User: The target is a YdhG-like domain-containing protein from Vibrio: MQYDLDVRSDHKTLFLLIRRILIEDFKLLETRKQRITSYSTPNGGVCHMRTTKSGVDIGFLKGIHMIDTYNKLTGTGKVMRVLSIKDAELKIIIHYLSQAIKISTTTR

The starting antibody Fv is: VH: QVQLVQSGAEVKKPGASVKVSCKASGYGATTSYIHWVRQAPGQGLEWMGRIILGGDLTKYAPRLQDRVTMTRDTSTSTVYMELSSLRSEDTAVYYCARDDVYEDTYMAYWGQGTTVTVSS VL: DVVMTQSPLSLPVTLGQPASISCKSSQSLLDRNGFTTLNWFQQRPGQSPRRLIYEVSNRASGVPDRFSGSGSGTDFTLKISRVEAEDVGVYYCMQALGGLPTFGQGTRLEIK

A model of the two together, with the target as the first chain:
């Protein structure tokens, strides 16, 4: 499971912090898959998360609908956008997470 | 070293408010949840709420949510707990406690406590 | 609110003997992600509380191996295999289902 790599990564502290925000503050359901860890509501998927060599990546499943206030989203796909996090800039991280939650609840 | 240092003892009258501070230092201080827990004389522990210092995410105990406010000052690494409309039953030692994200544990580190006395 | 009930509330123990503290919750503590956040804290006389056990059975850093936790669902136990003089104090269980911690009433451990 990718989760097992993430909790042994050099970036595990950042991964576990964001994970706790997703589960406890945003009340998402965690599903651990072979290649990534997914976070969802009963109405559908919100984001994926994994560690990288340089930090933590959060893939937003409906990222095309997000406002990129801090100019930190990447990706050229039809709907998904990625936030790559090197440091615990919680204000920025919470901003994008809050948007993703709102989009998931309003676009049912 | 992880350290939580709280403000000094307070004596208040019923109906007043009190604001207790908790200065966090050491590894991970700005990225951790900081809880407030109180203990009335001879009684057990009661969780009041929590805040994350680096971001403005709060959660309050339902019994206290109409009287408690938690705030932060990231420039001084300090969180505050304010309790309004004080009653004699609010007399307690007030603790701040910080999670350890590395071990994924609740309330791993505790402040020294702040005695708040509410009396006429 | 999830109610945590400890027993016994007072536990006199002979030095070197085992001790066992029960903690029961008013509902299952198994969350939707498969975690059970049930923690144990120790408060020595005149001190702040200290972490002992997290997620049912994991000892916190620096906690002696004579402390162990067990249980599932609604029934949990803290055991001390051989009580030492420094173990005097009050022990609290705590749950955090839904990110809303509640504590048991405390168990006062004393040496006979």
């Amino acid at each position: 499971m990718q989760y097992d790599l993430d909790v042994r990564s050099d970036h595990k502290t950042l991964f576990l912090l964001i994970r706790r925000i997703l589960i406890e503050d945003f009340k998402l359901l965690e599903t651990r898959k072979q290649r990534i860890t997914s976070y969802s509501t009963p109405n559908g998927g919100v984001c994926h998360m994994r560690t990288t060599k340089s930090g933590v990546d959060i893939g937003f499943l409906k990222g095309i609908h997000m406002i990129d206030t801090y100019n930190k989203l990447t990706g050229t796909g039809k709907v998904m956008r990625v936030l790559s996090i090197k440091d615990a800039e919680l204000k920025i991280i919470i901003h994008y997470l809050s948007q993703a939650i709102k989009i998931s609840t309003t676009t049912r | 070293q992880v350290q939580l240092v709280q403000s000094g003892a307070e004596v208040k009258k019923p109906g007043a408010s009190v604001k207790v501070s908790c200065k966090a230092s050491g590894y991970g201080a700005t990225t951790s949840y900081i809880h407030w827990v109180r203990q009335a004389p001879g009684q057990g522990l009661e969780w009041m709420g929590r805040i994350i210092l680096g971001g403005d995410l709060t959660k309050y105990a339902p019994r206290l949510q109409d009287r408690v406010t938690m705030t932060r000052d990231t420039s001084t690494s300090t969180v505050y707990m304010e309790l309004s409309s004080l009653r004699s039953e609010d007399t307690a030692v007030y603790y701040c406690a910080r999670d350890d994200v590395y071990e994924d544990t609740y309330m791993a580190y505790w402040g020294q406590g702040t005695t708040v006395t509410v009396s006429s | 609110d999830v109610v945590m009930t400890q027993s016994p509330l007072s536990l006199p123990v002979t030095l070197g003997q085992p001790a066992s503290i029960s903690c029961k919750s008013s509902q299952s503590l198994l969350d939707r992600n498969g975690f059970t956040t049930l923690n144990w804290f120790q408060q020595r006389p005149g001190q702040s509380p200290r972490r002992l056990i997290y997620e049912v059975s994991n000892r916190a850093s620096g906690v002696p191996d004579r402390f162990s936790g067990s249980g599932s669902g609604t029934d949990f136990t803290l055991k001390i295999s051989r009580v030492e003089a420094e173990d005097v104090g009050v022990y609290y269980c705590m749950q955090a289902l839904g990110g809303l911690p509640t504590f048991g009433q405390g168990t006062r451990l004393e040496i006979k």

Reply: Every structure and binding effect here is computed, not measured.

User: Numbering each chain sequentially, what happens with heavy R50E, I52L and D99S plus light G98I?

Reply: In the starting parent, heavy R50 and D99 form salt bridges with target D25 and R20, respectively. Heavy I52 rests on target L90, and light G98 grazes target K27. This design is expected to be a much weaker binder, and no reliable pose emerges. Removing both charge pairs is a plausible cause, though the mutations are not separated.

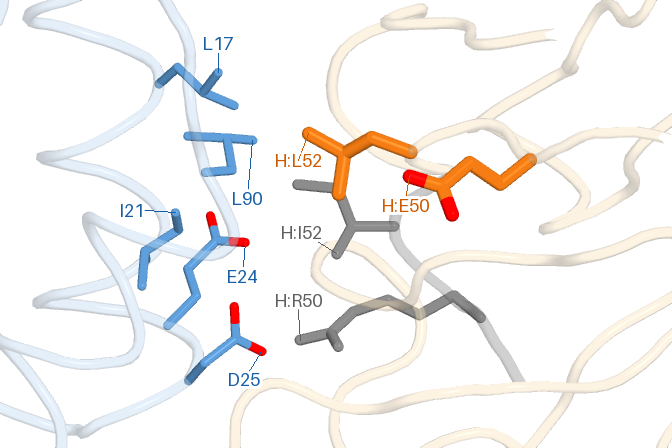
Heavy I52L and R50E near target L17, I21, E24, D25 and L90, with old side chains gray, new ones orange and target residues blue. Only one of the repeated predictions is pictured each time, with dashes for its possible hydrogen bonds; only those that persist from model to model count as bonds in the text.

User: What about heavy Y27H, T31Y and Y106E with light G99Y?

Reply: Heavy Y106 packs against and hydrogen-bonds to target R20 and E24, while heavy T31 meets target L17 and A88. Heavy Y27 and light G99 only brush the target. The combination is computed to be highly unfavorable, and its placement is uncertain. Replacing an aromatic ring with an acid beside target E24 may contribute.

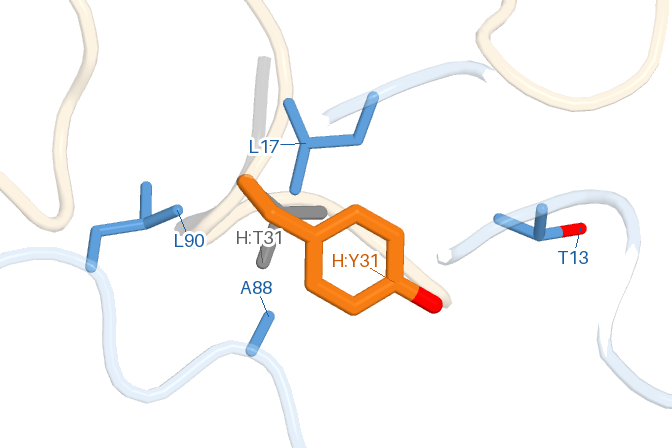
Heavy T31Y with target T13, L17, A88 and L90.

User: And heavy T105I alone?

Reply: Heavy T105, in CDR-H3, hardly reaches target R20. Predicted binding is essentially unchanged, so the parent stays. Isoleucine makes the same marginal contact, suggesting that neither side chain contributes much.

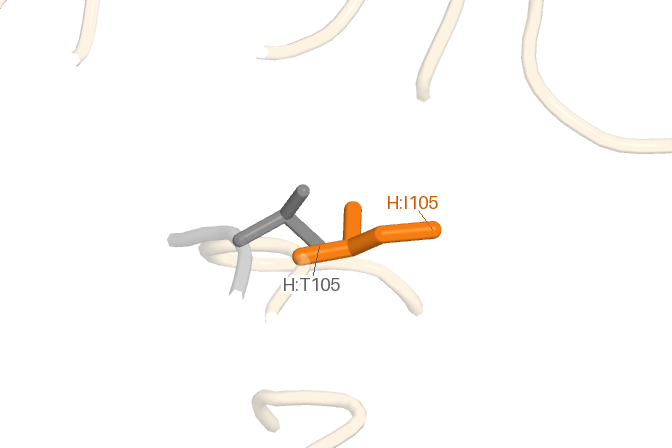
Heavy T105I, with no target residue close enough to draw.

User: How do heavy Y33D, R50H and G54K fare with light F35Y?

Reply: Heavy Y33 lies against target R20 and hydrogen-bonds to target D25, which also pairs with heavy R50. Heavy G54 skims target L90 and K91, and light F35 contacts target R19. A far weaker binder is expected, with no dependable pose. Adding an acid near target D25 while removing its arginine partner could be responsible.

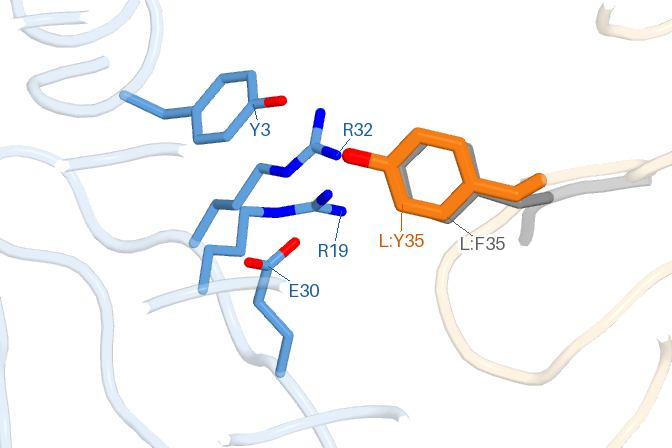
Light F35Y, laid onto the parent's pose, with target Y3, R19, E30 and R32.

User: What does heavy L57P do?

Reply: Heavy L57, in CDR-H2, sits against target D25 and I94. Proline here is computed to be very unfavorable, and the complex cannot be modelled with confidence. It lacks leucine's reach and restricts the backbone, so it may both lose packing and distort the loop.

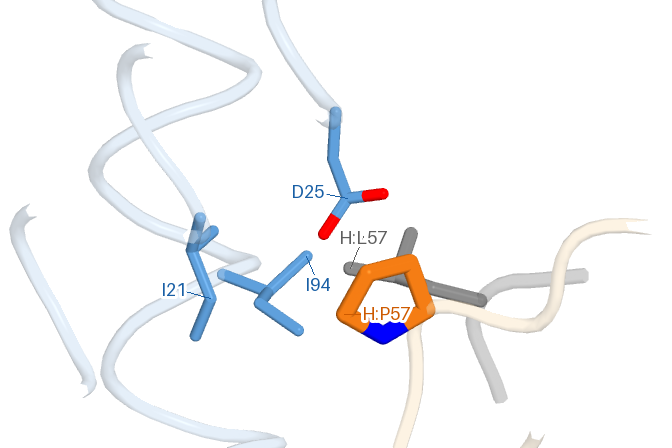
Heavy L57P beside target I21, D25 and I94.

User: And heavy L57V?

Reply: This replaces the same leucine on target D25 and I94. The design is expected to be a weaker binder than the parent. Valine keeps the contact with target I94 but loses D25, which suggests that length matters here as well as hydrophobicity.

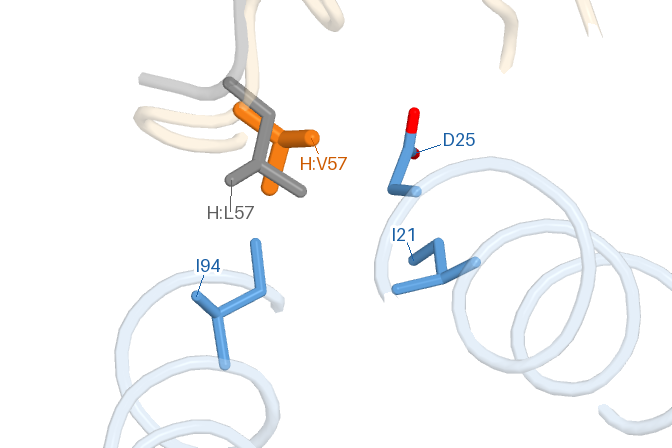
Heavy L57V beside target I21, D25 and I94.

User: What about heavy Y33F?

Reply: In CDR-H1, heavy Y33 packs against target R20 and D25 and hydrogen-bonds to the latter. Removing its hydroxyl is computed to be strongly favorable, and this design becomes the parent. Phenylalanine stays on target R20 but gives up D25. The ring seems sufficient in this setting, although the contacts do not explain so large a gain.

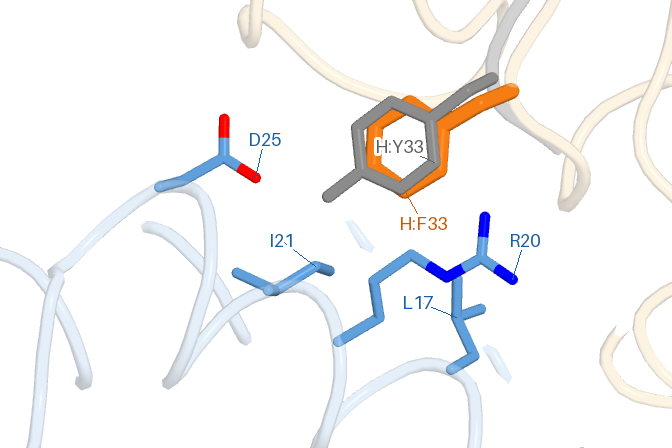
Heavy Y33F among target L17, R20, I21 and D25.

User: How about heavy I52L, Y102L and D104E with light G99L?

Reply: Heavy I52 contacts target L90, and heavy Y102 meets target T13 and makes a backbone hydrogen bond with target K12. Heavy D104 touches target L16 and forms a salt bridge with target R20, while light G99 grazes target E24. The result is expected to be a much weaker binder, so the parent stays.

Heavy L52 adds target L17, heavy L102 lies on target K12 and T13, and light L99 finds no lasting contact. Heavy E104 switches to target R19, and heavy K59 loses its hydrogen bond to the target E24 backbone. The lost polar contacts may outweigh the new ones, but no single mutation can be blamed.

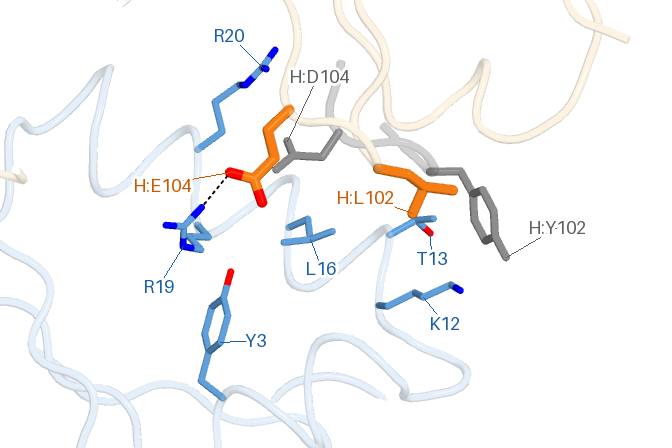
Heavy Y102L and D104E with target Y3, K12, T13, L16, R19 and R20.

User: What happens with heavy D104S?

Reply: This changes only the CDR-H3 aspartate that touches target L16 and pairs with target R20. A stronger binder is expected, and the mutation joins heavy Y33F in the parent. Serine keeps the packing and holds target R20 through side-chain and backbone hydrogen bonds. Target K12 trades its hydrogen bond with heavy Y102 for a salt bridge with heavy E103. A neutral polar residue may let this acidic loop settle better while still engaging the arginine.

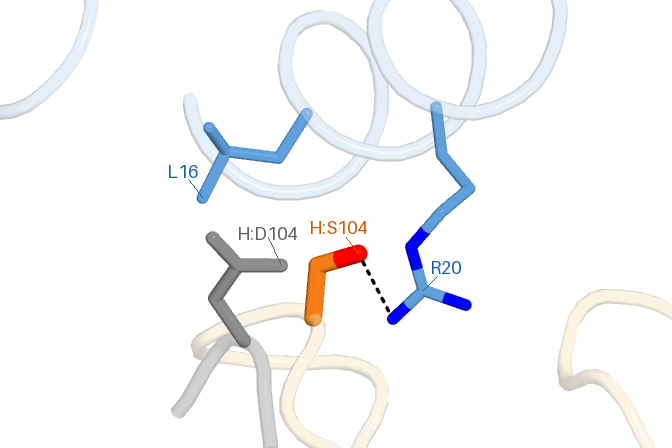
Heavy D104S next to target L16 and R20.

User: And heavy D99S on its own?

Reply: Heavy D99, at the start of CDR-H3, forms a salt bridge with target R20. The mutation is computed to be unfavorable and is not kept. Serine makes no stable target contact, and the antibody adopts a different pose, so the charge pair probably helps to position it.

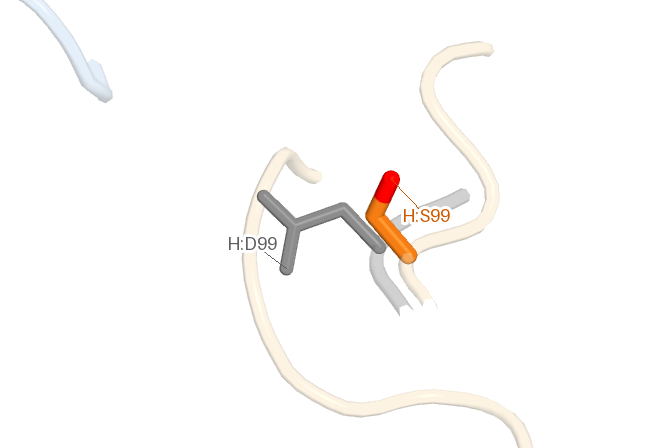
Heavy D99S, with the parent laid onto the new pose and no target residue close enough to draw.

User: What does heavy E103T do?

Reply: Heavy E103 is the CDR-H3 partner of target K12. The change is computed to be about neutral, and the parent keeps glutamate. Threonine only brushes target L16. The salt bridge appears dispensable, perhaps because water solvates the separate charges about as well.

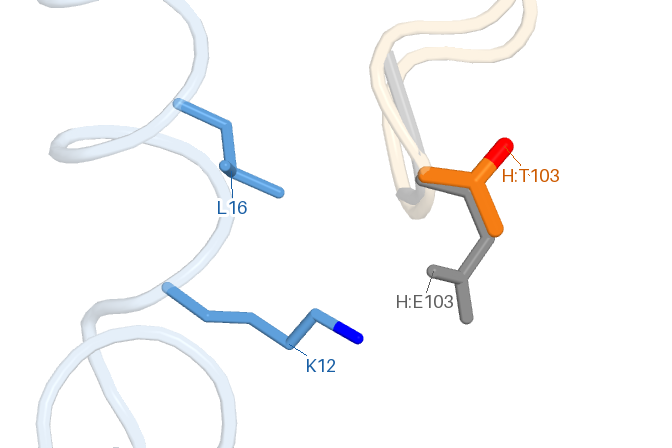
Heavy E103T near target K12 and L16.

User: What about heavy T30S, L57V and D99G with light R32I?

Reply: Heavy T30 skims target L90, heavy L57 now covers target I21, D25 and I94, and heavy D99 pairs with target R20. Light R32 hydrogen-bonds to target T31. Together, the mutations are computed to be highly unfavorable.

Heavy S30 and G99 have no steady partners, heavy V57 meets target L90 and I94, and light I32 rests on target L29. The pose shifts, and heavy R50 and K59 lose their bonds to target E24. The single mutations at heavy 57 and 99 make both sites likely contributors.

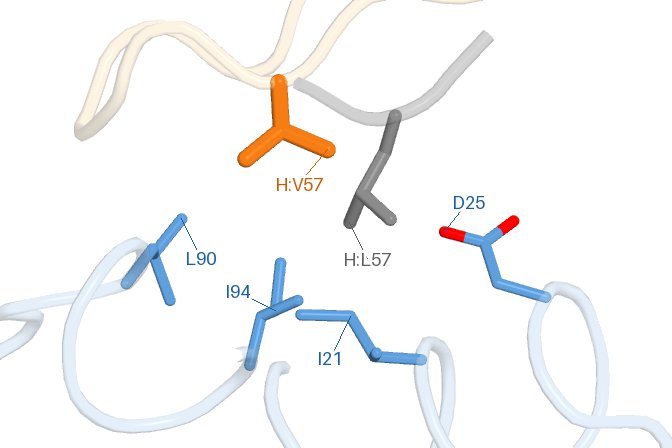
Heavy L57V with target I21, D25, L90 and I94.

User: And heavy D99M?

Reply: Again, the old residue is the acid paired with target R20. This design is expected to be a far weaker binder. Methionine packs against the arginine but cannot balance its charge. The salt bridges from heavy R50 to target E24 and from heavy E103 to target K12 also vanish, while heavy K59 pairs with target D25 but nears the like-charged target K27. Taken with serine, this points to a need for negative charge at heavy 99.

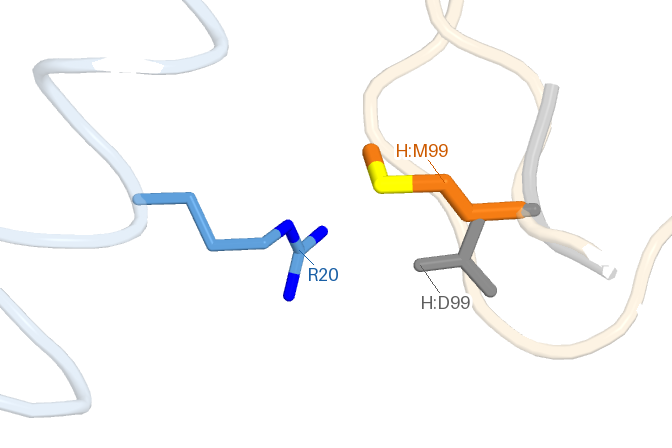
Heavy D99M beside target R20.

User: How do heavy G54E, V101I, Y102V and S104H fare?

Reply: Heavy G54 and Y102 make only glancing contacts in this parent. Heavy V101 sits on target T13, and heavy S104 touches target L16 and hydrogen-bonds to target R20. The set is computed to be unfavorable, so the parent stands.

In a shifted pose, heavy I101 spreads across target T13, L16, L17 and R20, while heavy V102 stays marginal. Heavy H104 lacks the hydrogen bonds to target R20, and heavy E54 touches target A88 close to the acidic target D87. The added packing probably fails to repay those polar costs.

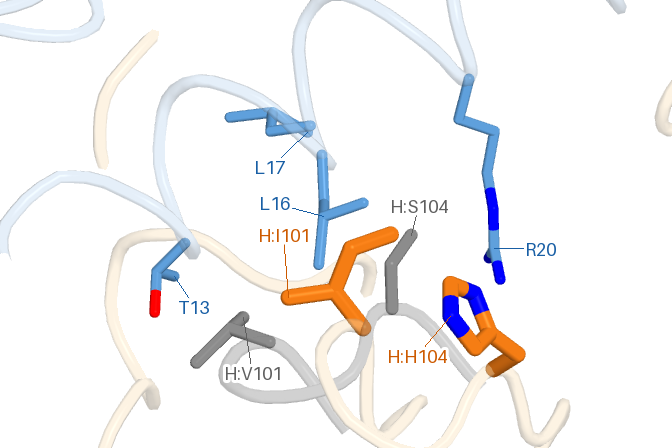
Heavy V101I and S104H with target T13, L16, L17 and R20.

User: What about heavy F33Y, G55A and S104Q with light F35E?

Reply: Heavy F33 rests on target R20, heavy G55 grazes target L90 and I94, and heavy S104 engages target L16 and R20. Light F35, in CDR-L1, lies against target Y3 and R32. This design is expected to be a stronger binder and becomes the parent.

Light E35 forms salt bridges with target R19 and R32. Heavy Q104 packs against target L16 and R20, hydrogen-bonding to the arginine, and heavy Y33 regains its bond to target D25. Heavy A55 takes over target L90 as heavy I52 moves to target I21. Better charge matching and packing are plausible reasons, but no mutation is isolated, and the restored tyrosine could even be a cost that the others offset.

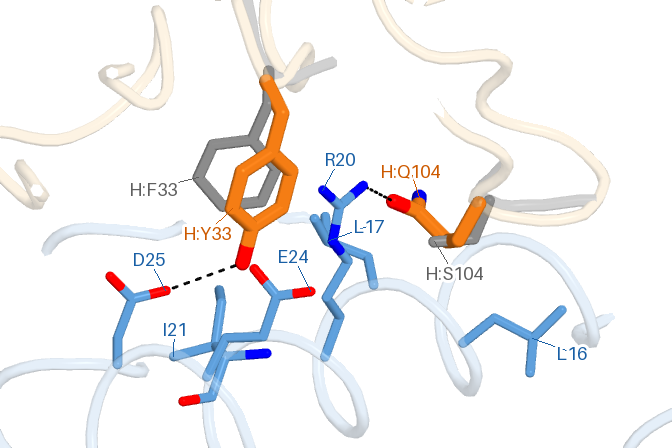
Heavy F33Y and S104Q with target L16, L17, R20, I21, E24 and D25.

User: Which design is best overall?

Reply: That last one, which is expected to be a much stronger binder than the start and has a confidently modelled interface. Its net mutations are heavy G55A, heavy D104Q and light F35E: VH: QVQLVQSGAEVKKPGASVKVSCKASGYGATTSYIHWVRQAPGQGLEWMGRIILGADLTKYAPRLQDRVTMTRDTSTSTVYMELSSLRSEDTAVYYCARDDVYEQTYMAYWGQGTTVTVSS VL: DVVMTQSPLSLPVTLGQPASISCKSSQSLLDRNGETTLNWFQQRPGQSPRRLIYEVSNRASGVPDRFSGSGSGTDFTLKISRVEAEDVGVYYCMQALGGLPTFGQGTRLEIK

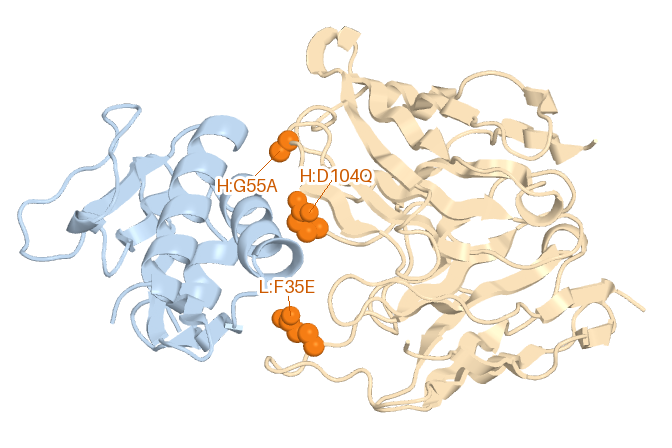
The whole final complex, with the target pale blue, the binder pale orange and side chains that differ from the start as orange spheres.

User: So what does this target want from a binder?

Reply: The predictions favor surrounding target R20 with an acid at heavy 99, aromatic rings at heavy 33 and 106, and a neutral hydrogen-bonding residue, serine or glutamine, at heavy 104. The helical patch of target I21, L90 and I94 suits the nonpolar heavy I52, A55 and L57. Target E24 and D25 are matched by the positive heavy R50, and target R19 and R32 by an acid at light 35, though support for those choices comes from combined mutations.

Heavy 103 and 105 tolerate the changes tried. The predictions disfavor removing the charge at heavy 99, putting valine or proline at heavy 57, and combinations that place acids beside target acids or trade polar contacts with target R20 for extra packing.